Biochemist: The target is an SGF29 C-terminal domain-containing protein: MSRRRIIPLPQWKANPETDPEALFQKEQLVLALYPQTTCFYRALIHTPPQRPQDDYSVLFEDTSYADGYSPPLNVAQRYVVACKEPKKK

The starting binder is a nanobody, numbered sequentially along its chain: EVQLVESGGGLVQPGGSLRLSCTASGMDISNELVGWYRQAPGNQRELAATINSGGGPYYADSVKGRFTISRDKNTVYLQMNSLKPEDTAVYYCHLLEDVGDYYADSYWGQGTQVTVSS

The two are predicted to dock like this:
């Protein structure tokens, strides 16, 4: 068992108006900083930001919910990073 | 198996105070993220306050300065002062359990009603 607490953060956030292709897209699996924590967790992009000041809206994987995902939560762009798939056995 | 039990809700006049308690069974929550969410009729459930593993609090702007979250062993408290009618809601204890490898799971209490009315 290991905690993966070392996550390379993006240098700067993408500007949705000029760099829309640099954004994570709806339904993409990411790691996002859970609000009010210091830990990143697996989440799907719900809504990418539309303006430079907007956050991502994400759905955290969470088995307590019937569909397996939290309600949408807002996470600042700098705290949303690519998720590498776990290594297969 | 993990159960969160809230208590301390009730009817209070504007300007009054209440202290909510959340006690866990089936898990030690002394080092977990615990929070209080609230849901008024017709609204979505919203975060009011959290206390993180290091004891650091966070408050929504609507309650900052009036509410205080604290933890004593396996019980988390929400002291609510200067209550306003807009604080009327069902208050839910929320536990976020880190289950490793970037997974987390939530647990919710049944809710305790807070009513602020003349």
């Amino acid at each position: 068992m290991s905690r993966r607490r070392i996550i390379p953060l993006p240098q700067w956030k993408a500007n949705p108006e000029t760099d829309p292709e640099a954004l994570f897209q709806k339904e993409q699996l990411v790691l996002a900083l859970y609000p009010q924590t210091t830990c990143f967790y697996r989440a799907l992009i719900h809504t990418p930001p539309q303006r430079p000041q907007d956050d991502y809206s994400v759905l955290f994987e969470d088995t307590s919910y019937a569909d397996g995902y939290s309600p949408p939560l807002n996470v600042a762009q700098r705290y949303v990073v690519a998720c590498k798939e776990p290594k297969k056995k | 198996e993990v159960q969160l039990v809230e208590s301390g809700g009730g009817l209070v006049q504007p300007g009054g105070s209440l202290r909510l308690s959340c006690t866990a069974s089936g898990m030690d929550i002394s080092n977990e993220l615990v929070g209080w969410y609230r849901q008024a009729p017709g609204n979505q459930r919203e975060l009011a306050a959290t206390i993180n593993s290091g004891g650091g609090p966070y408050y929504a702007d609507s309650v900052k300065g009036r509410f205080t979250i604290s933890r004593d062993k396996n019980t988390v408290y929400l002291q609510m002062n200067s209550l306003k009618p807009e604080d009327t809601a069902v208050y839910y204890c929320h536990l976020l359990e880190d289950v490793g490898d970037y997974y987390a799971d939530s647990y919710w209490g049944q809710g305790t009603q807070v009513t602020v009315s003349s």

Structural biologist: The structures, and each mutation's effect on binding, are computed rather than measured.

Biochemist: The first trial is D105S, in the binder's CDR3. What happens?

Structural biologist: Predicted binding is about unchanged, so Asp105 stays. It hydrogen-bonds to target Thr63 but sits near the like charge of target Asp62, while serine only grazes Asp62 and Ser64. Losing the bonds may offset relieving the repulsion.

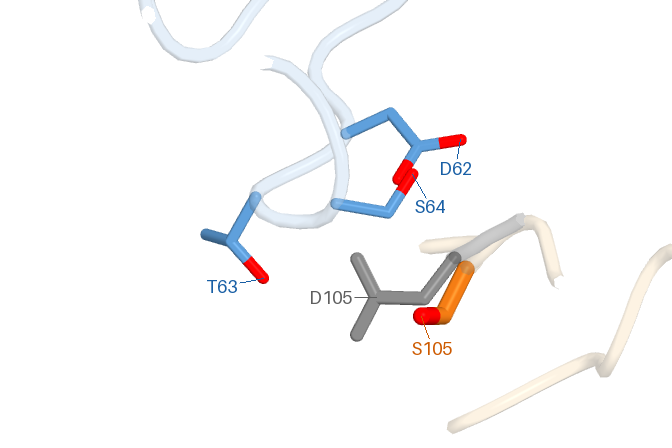
D105S beside target Asp62, Thr63 and Ser64, with the old side chain gray, the new one orange and target residues blue. Dashes in these pictures mark polar contacts in a single prediction; the text goes by what most predictions agree on, which may be fewer bonds.

Biochemist: What about D98L, D105I and S106D together, all in CDR3?

Structural biologist: Predicted affinity falls sharply. The original residues hydrogen-bond to the target: Asp98 to Tyr41, Asp105 to Thr63, and Ser106 to Asp62 and Ser64. The variant cannot be placed reliably, and no single mutation can be blamed.

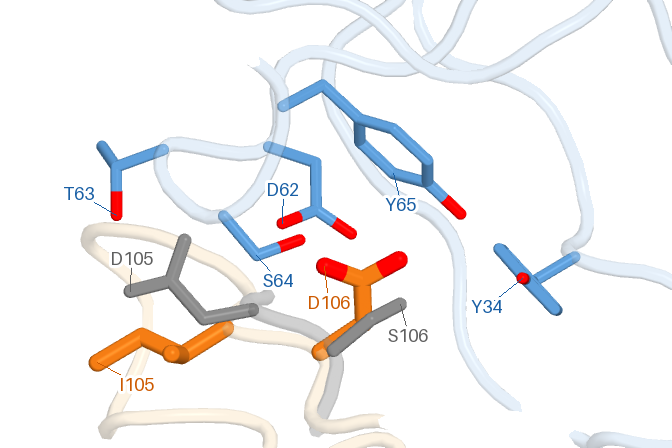
S106D and D105I overlaid on the earlier pose, near target Asp62, Thr63 and Ser64.

Biochemist: And Y58A, in CDR2?

Structural biologist: Predicted affinity holds roughly steady, and the mutation is not kept. Alanine rests against target Gln36 as tyrosine does, suggesting that the ring is dispensable.

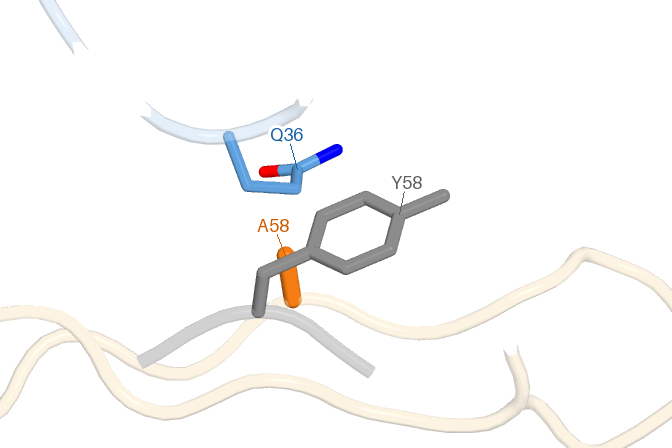
Y58A beside target Gln36.

Biochemist: How does Y103P fare in CDR3?

Structural biologist: It is expected to hurt badly. Binder Tyr103 lies against Arg42, on a target strand, and the proline variant has no dependable pose. Proline restricts the backbone and removes its amide hydrogen, which could distort this stretch of the loop.

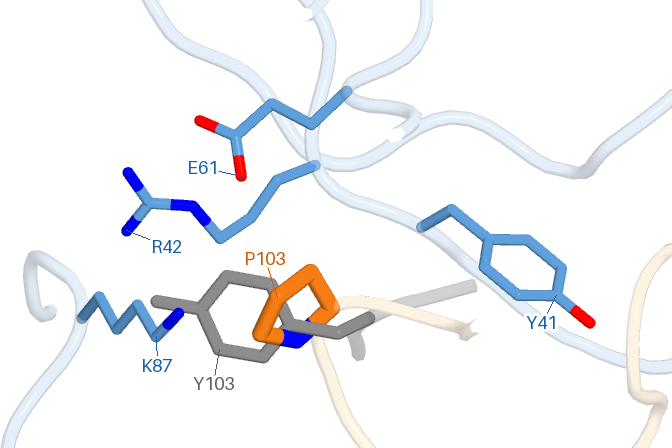
Y103P with target Tyr41, Arg42 and Glu61.

Biochemist: What does L96Y do, earlier in that loop?

Structural biologist: Predicted affinity is lower. Binder Leu96 contacts target Tyr34, and the bulkier tyrosine may not fit there, though the variant's placement is too uncertain to tell.

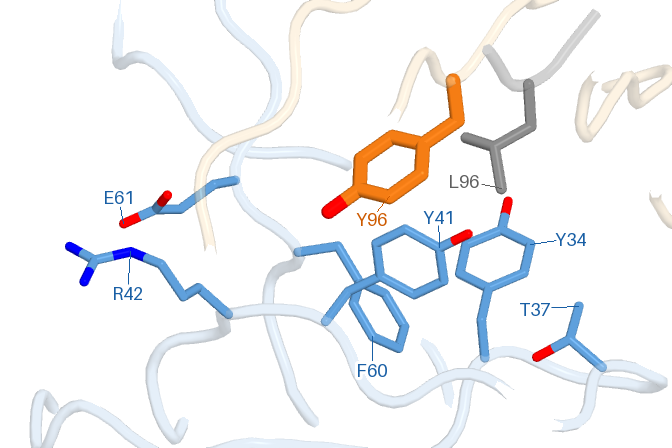
L96Y with target Tyr34, Thr37 and Tyr41.

Biochemist: And T50V, in CDR2?

Structural biologist: Predicted binding is much the same, so threonine stays. Binder Thr50 brushes target Gln36, whereas valine brushes target Tyr69 in a different modelled pose. That shift makes it hard to say what removing the hydroxyl does locally.

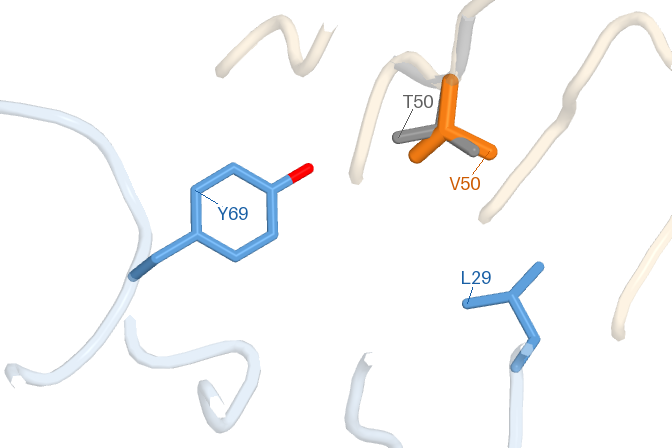
T50V near target Leu29 and Tyr69, with the old binder overlaid on the new pose.

Biochemist: What happens with D98A alone?

Structural biologist: Predicted binding is greatly reduced, with no reliable pose. Binder Asp98 both touches and hydrogen-bonds to target Tyr41. Alanine's side chain cannot accept that bond, so a polar partner for Tyr41 probably matters.

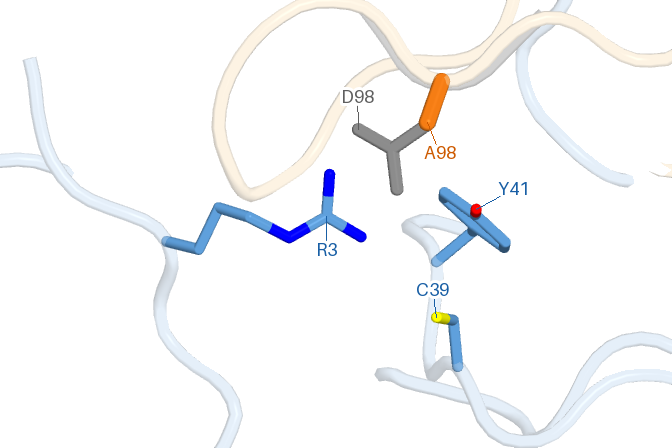
D98A overlaid on the earlier pose, near target Cys39 and Tyr41.

Biochemist: Back in CDR2, how about Y58L?

Structural biologist: Predicted affinity falls steeply. Binder Tyr58 leans on target Gln36, and where leucine would sit is unresolved. Since alanine is tolerated, losing the ring cannot be the whole reason, and the contacts leave this result unexplained.

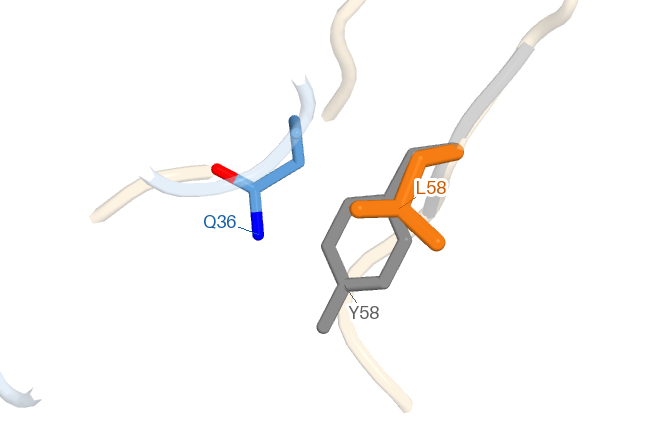
Y58L overlaid on the earlier pose, beside target Gln36.

Biochemist: What comes of combining D101N, D105S and S106D in CDR3?

Structural biologist: The combination is expected to hurt, and its pose is uncertain. Binder Asp101 only skims target Arg42, and D105S alone is neutral. Suspicion falls on S106D, which replaces a hydrogen-bond partner of target Asp62 with a like charge, but this trial does not isolate it.

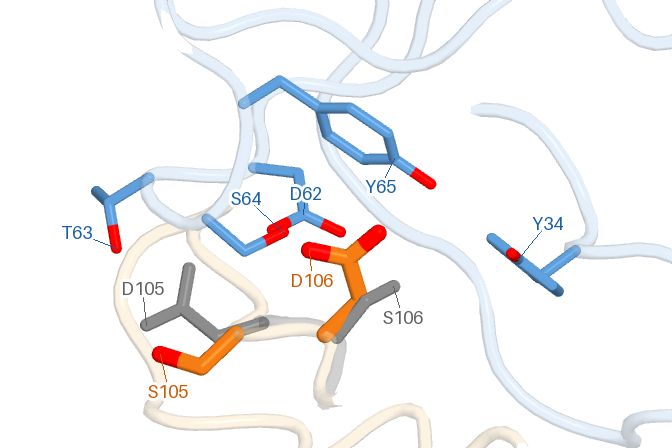
D105S and S106D overlaid on the earlier pose, near target Asp62, Thr63 and Ser64.

Biochemist: And Y102I, also in CDR3?

Structural biologist: Predicted affinity is far lower. Binder Tyr102 lies against target Leu31 and Arg42 and pairs with Arg42 backbone to backbone. The variant has no trustworthy placement, but a shorter, branched side chain may cover these strands poorly.

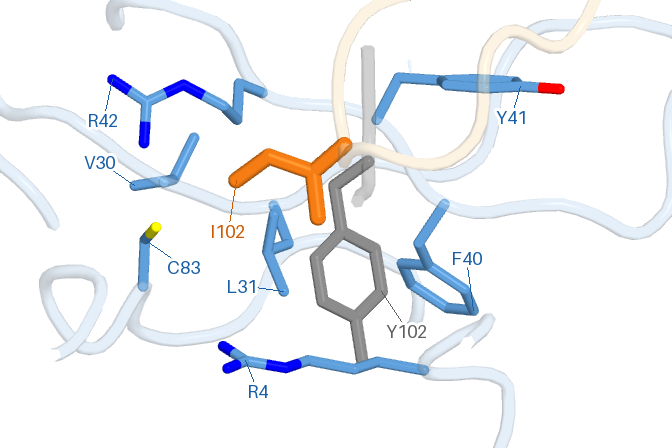
Y102I overlaid on the earlier pose, near target Leu31, Phe40 and Arg42.

Biochemist: What about a small polar residue, with L96S?

Structural biologist: Predicted binding is reduced, and the pose is again unclear. Serine probably gives up leucine's hydrophobic contact with target Tyr34. With tyrosine also disfavored, this position seems to suit a medium-sized nonpolar side chain.

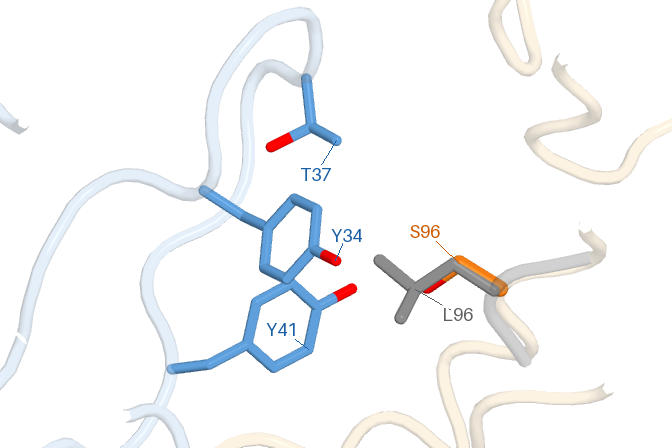
L96S overlaid on the earlier pose, near target Tyr34, Thr37 and Tyr41.

Biochemist: How does A104L fare in CDR3?

Structural biologist: Predicted affinity rises, making this the best design so far. Alanine touches only target Tyr41, while leucine also reaches Tyr34, Phe60 and Asp62, apparently filling an aromatic hollow. Elsewhere, binder Asp105 and Trp108 gain hydrogen bonds to target Ser64, while binder Tyr102 loses its packing against target Arg42.

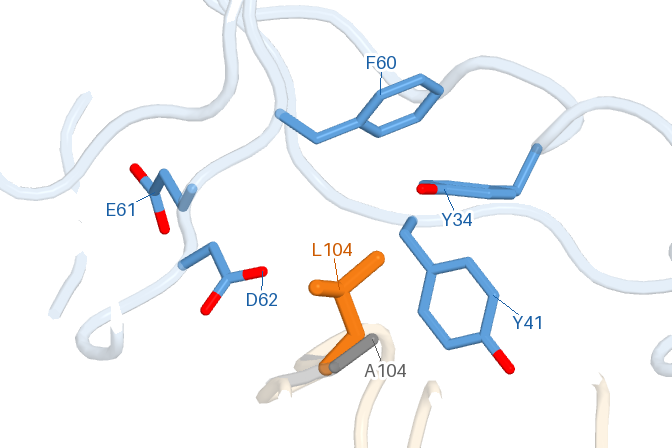
A104L among target Tyr34, Tyr41, Phe60 and Asp62.

Biochemist: With Leu104 carried forward, what does T50N do?

Structural biologist: It is expected to help, and it is kept. Where threonine hardly reaches target Gln36, asparagine hydrogen-bonds to it, and binder Asn52 gains a bond to it too. An amide can both donate and accept hydrogen bonds, which plausibly suits this loop glutamine.

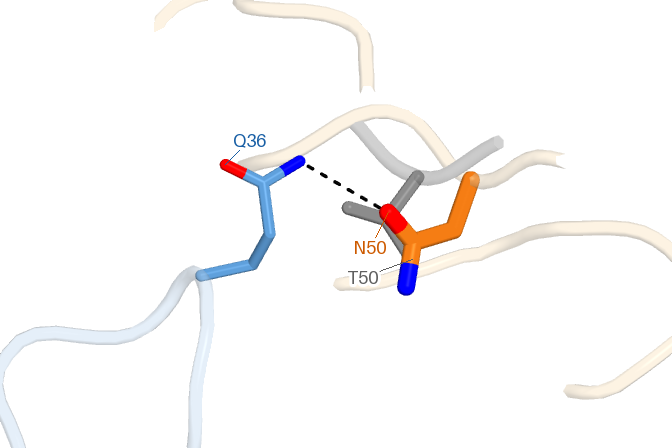
T50N beside target Gln36.

Biochemist: On that design, what about D98N, L104F and D105I together?

Structural biologist: Predicted binding is improved, and all three join the best design so far. Binder Asn98 preserves the hydrogen bond to target Tyr41, and Phe104 meets the same residues as leucine. Ile105 makes no stable contact, giving up the bonds to target Thr63 and Ser64 but removing the like charge near Asp62. Binder Leu96 now also touches target Tyr41, while binder Ser106 loses its backbone bond to Asp62. Aromatic packing and reduced repulsion could both contribute, but the credit cannot be divided.

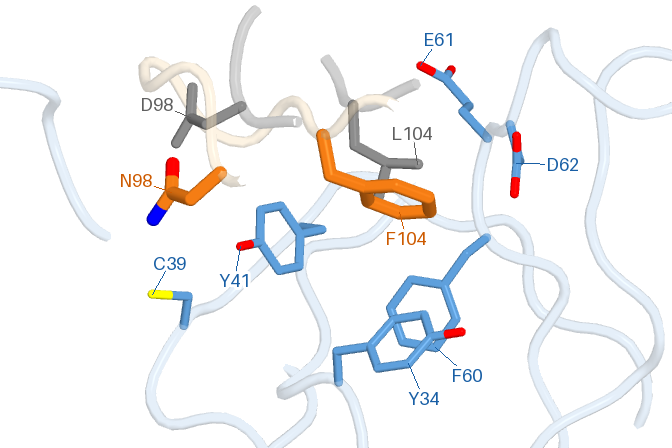
L104F and D98N with target Tyr34, Tyr41, Phe60 and Asp62.

Biochemist: What does removing a hydroxyl with Y58F do?

Structural biologist: Predicted affinity barely moves, so tyrosine remains. Either ring sits against target Gln36, and the hydroxyl appears to add little.

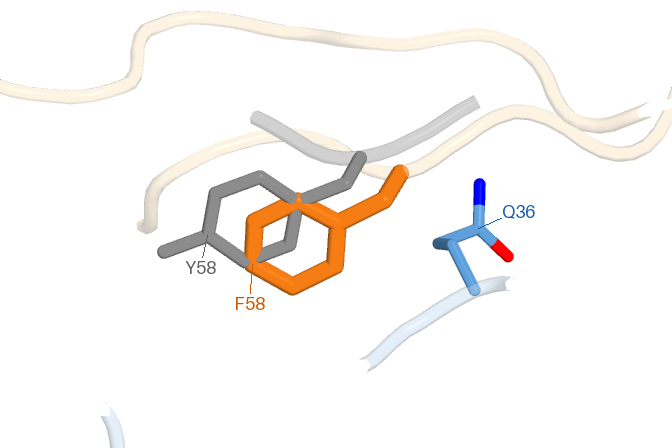
Y58F beside target Gln36.

Biochemist: And Y103Q?

Structural biologist: Predicted binding is essentially unchanged, and the mutation is left out. Tyrosine's packing against target Arg42 gives way to glancing contacts with Tyr41 and Arg42. The ring seems optional, which supports a backbone explanation for the proline result.

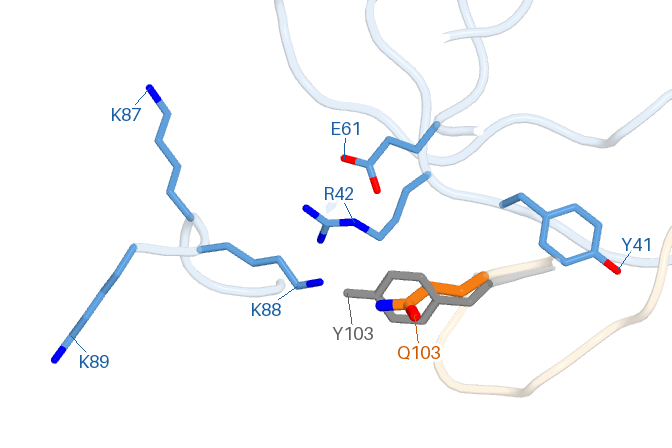
Y103Q with target Tyr41, Arg42 and Glu61.

Biochemist: What about introducing a charge with Y102R?

Structural biologist: Predicted affinity falls a long way. In the best design so far, binder Tyr102 nestles against target Arg5, Ile7, Leu31, Phe40 and Tyr41. Of these, arginine retains only Leu31, although it keeps the backbone bond with target Arg42 and adds a salt bridge to target Glu85. The charge pair apparently cannot replace the ring's broad packing.

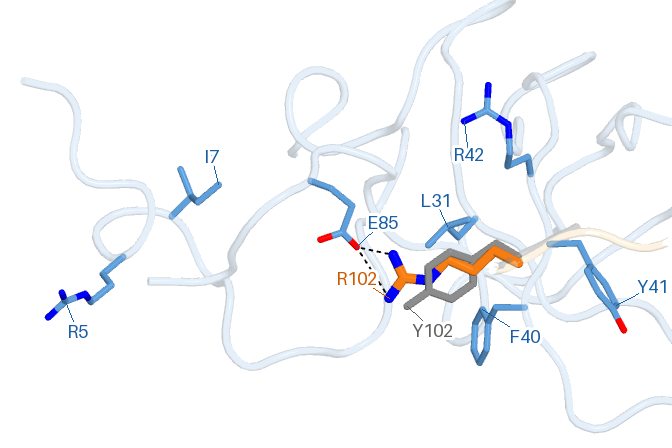
Y102R with target Ile7, Leu31, Phe40, Arg42 and Glu85.

Biochemist: How do Y58W, Y103H and F104V fare together?

Structural biologist: Predicted affinity is lower. Binder Trp58 still contacts target Gln36, and His103 keeps target Arg42 while adding a hydrogen bond to Glu61. Val104, however, loses target Tyr34 and Phe60. Binder Leu33 and Leu96 also lose some packing, though Ser106 gains backbone bonds. An underfilled hollow is a reasonable guess, but valine is not tested alone.

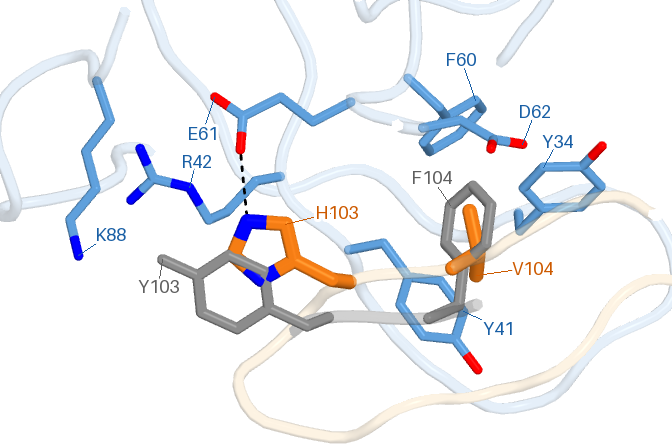
F104V and Y103H with target Tyr34, Tyr41, Arg42, Phe60 and Glu61.

Biochemist: And Y103F?

Structural biologist: Predicted binding stays about level, so Tyr103 is retained. Phenylalanine lies against target Arg42 as tyrosine does, suggesting that this contact needs no hydroxyl.

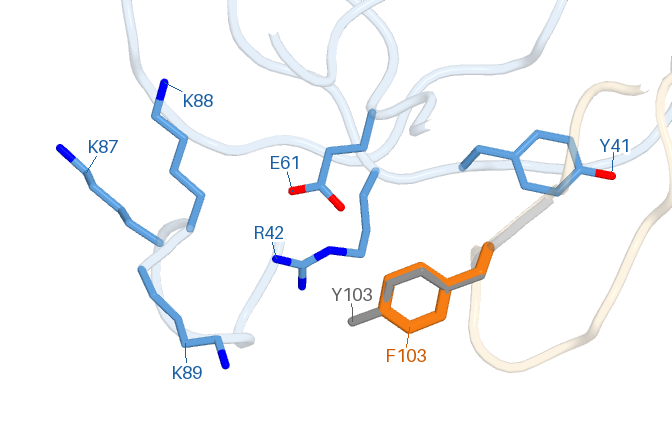
Y103F with target Tyr41, Arg42 and Glu61.

Biochemist: Which design is best overall?

Structural biologist: The one carrying T50N, D98N, A104F and D105I. Its predicted affinity is far higher than the starting binder's, and its interface is modelled with confidence.

Its sequence is: EVQLVESGGGLVQPGGSLRLSCTASGMDISNELVGWYRQAPGNQRELAANINSGGGPYYADSVKGRFTISRDKNTVYLQMNSLKPEDTAVYYCHLLENVGDYYFISYWGQGTQVTVSS

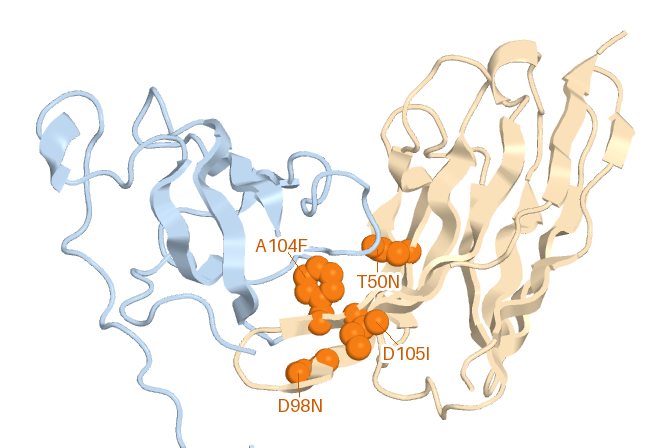
The final complex, with the target pale blue, the binder pale orange and side chains that differ from the start as orange spheres.

Biochemist: So what does this target want from a binder?

Structural biologist: The predictions favor a CDR3 that covers the target's aromatic and nonpolar surface. Binder position 104 suits a large hydrophobic side chain, leucine or phenylalanine, reaching target Tyr34, Tyr41 and Phe60. Position 102 favors tyrosine, with its ring across the patch around target Leu31 and its backbone paired with Arg42. At 96, leucine against target Tyr34 is preferred to tyrosine or serine.

Around that core, they favor hydrogen-bond partners: asparagine at binder position 50, alongside Asn52, for target Gln36, and aspartate or asparagine at 98 for target Tyr41. The final model also bonds binder Ser106 to target Asp62 and binder Trp108 to target Ser64, though neither is varied alone. Binder positions 58, 103 and 105 allow more variety.

The predictions argue against proline at 103, leucine at 58, alanine at 98, and isoleucine or arginine at 102. Valine at 104 and aspartate at 106 also look best avoided, although that evidence comes only from combined mutations.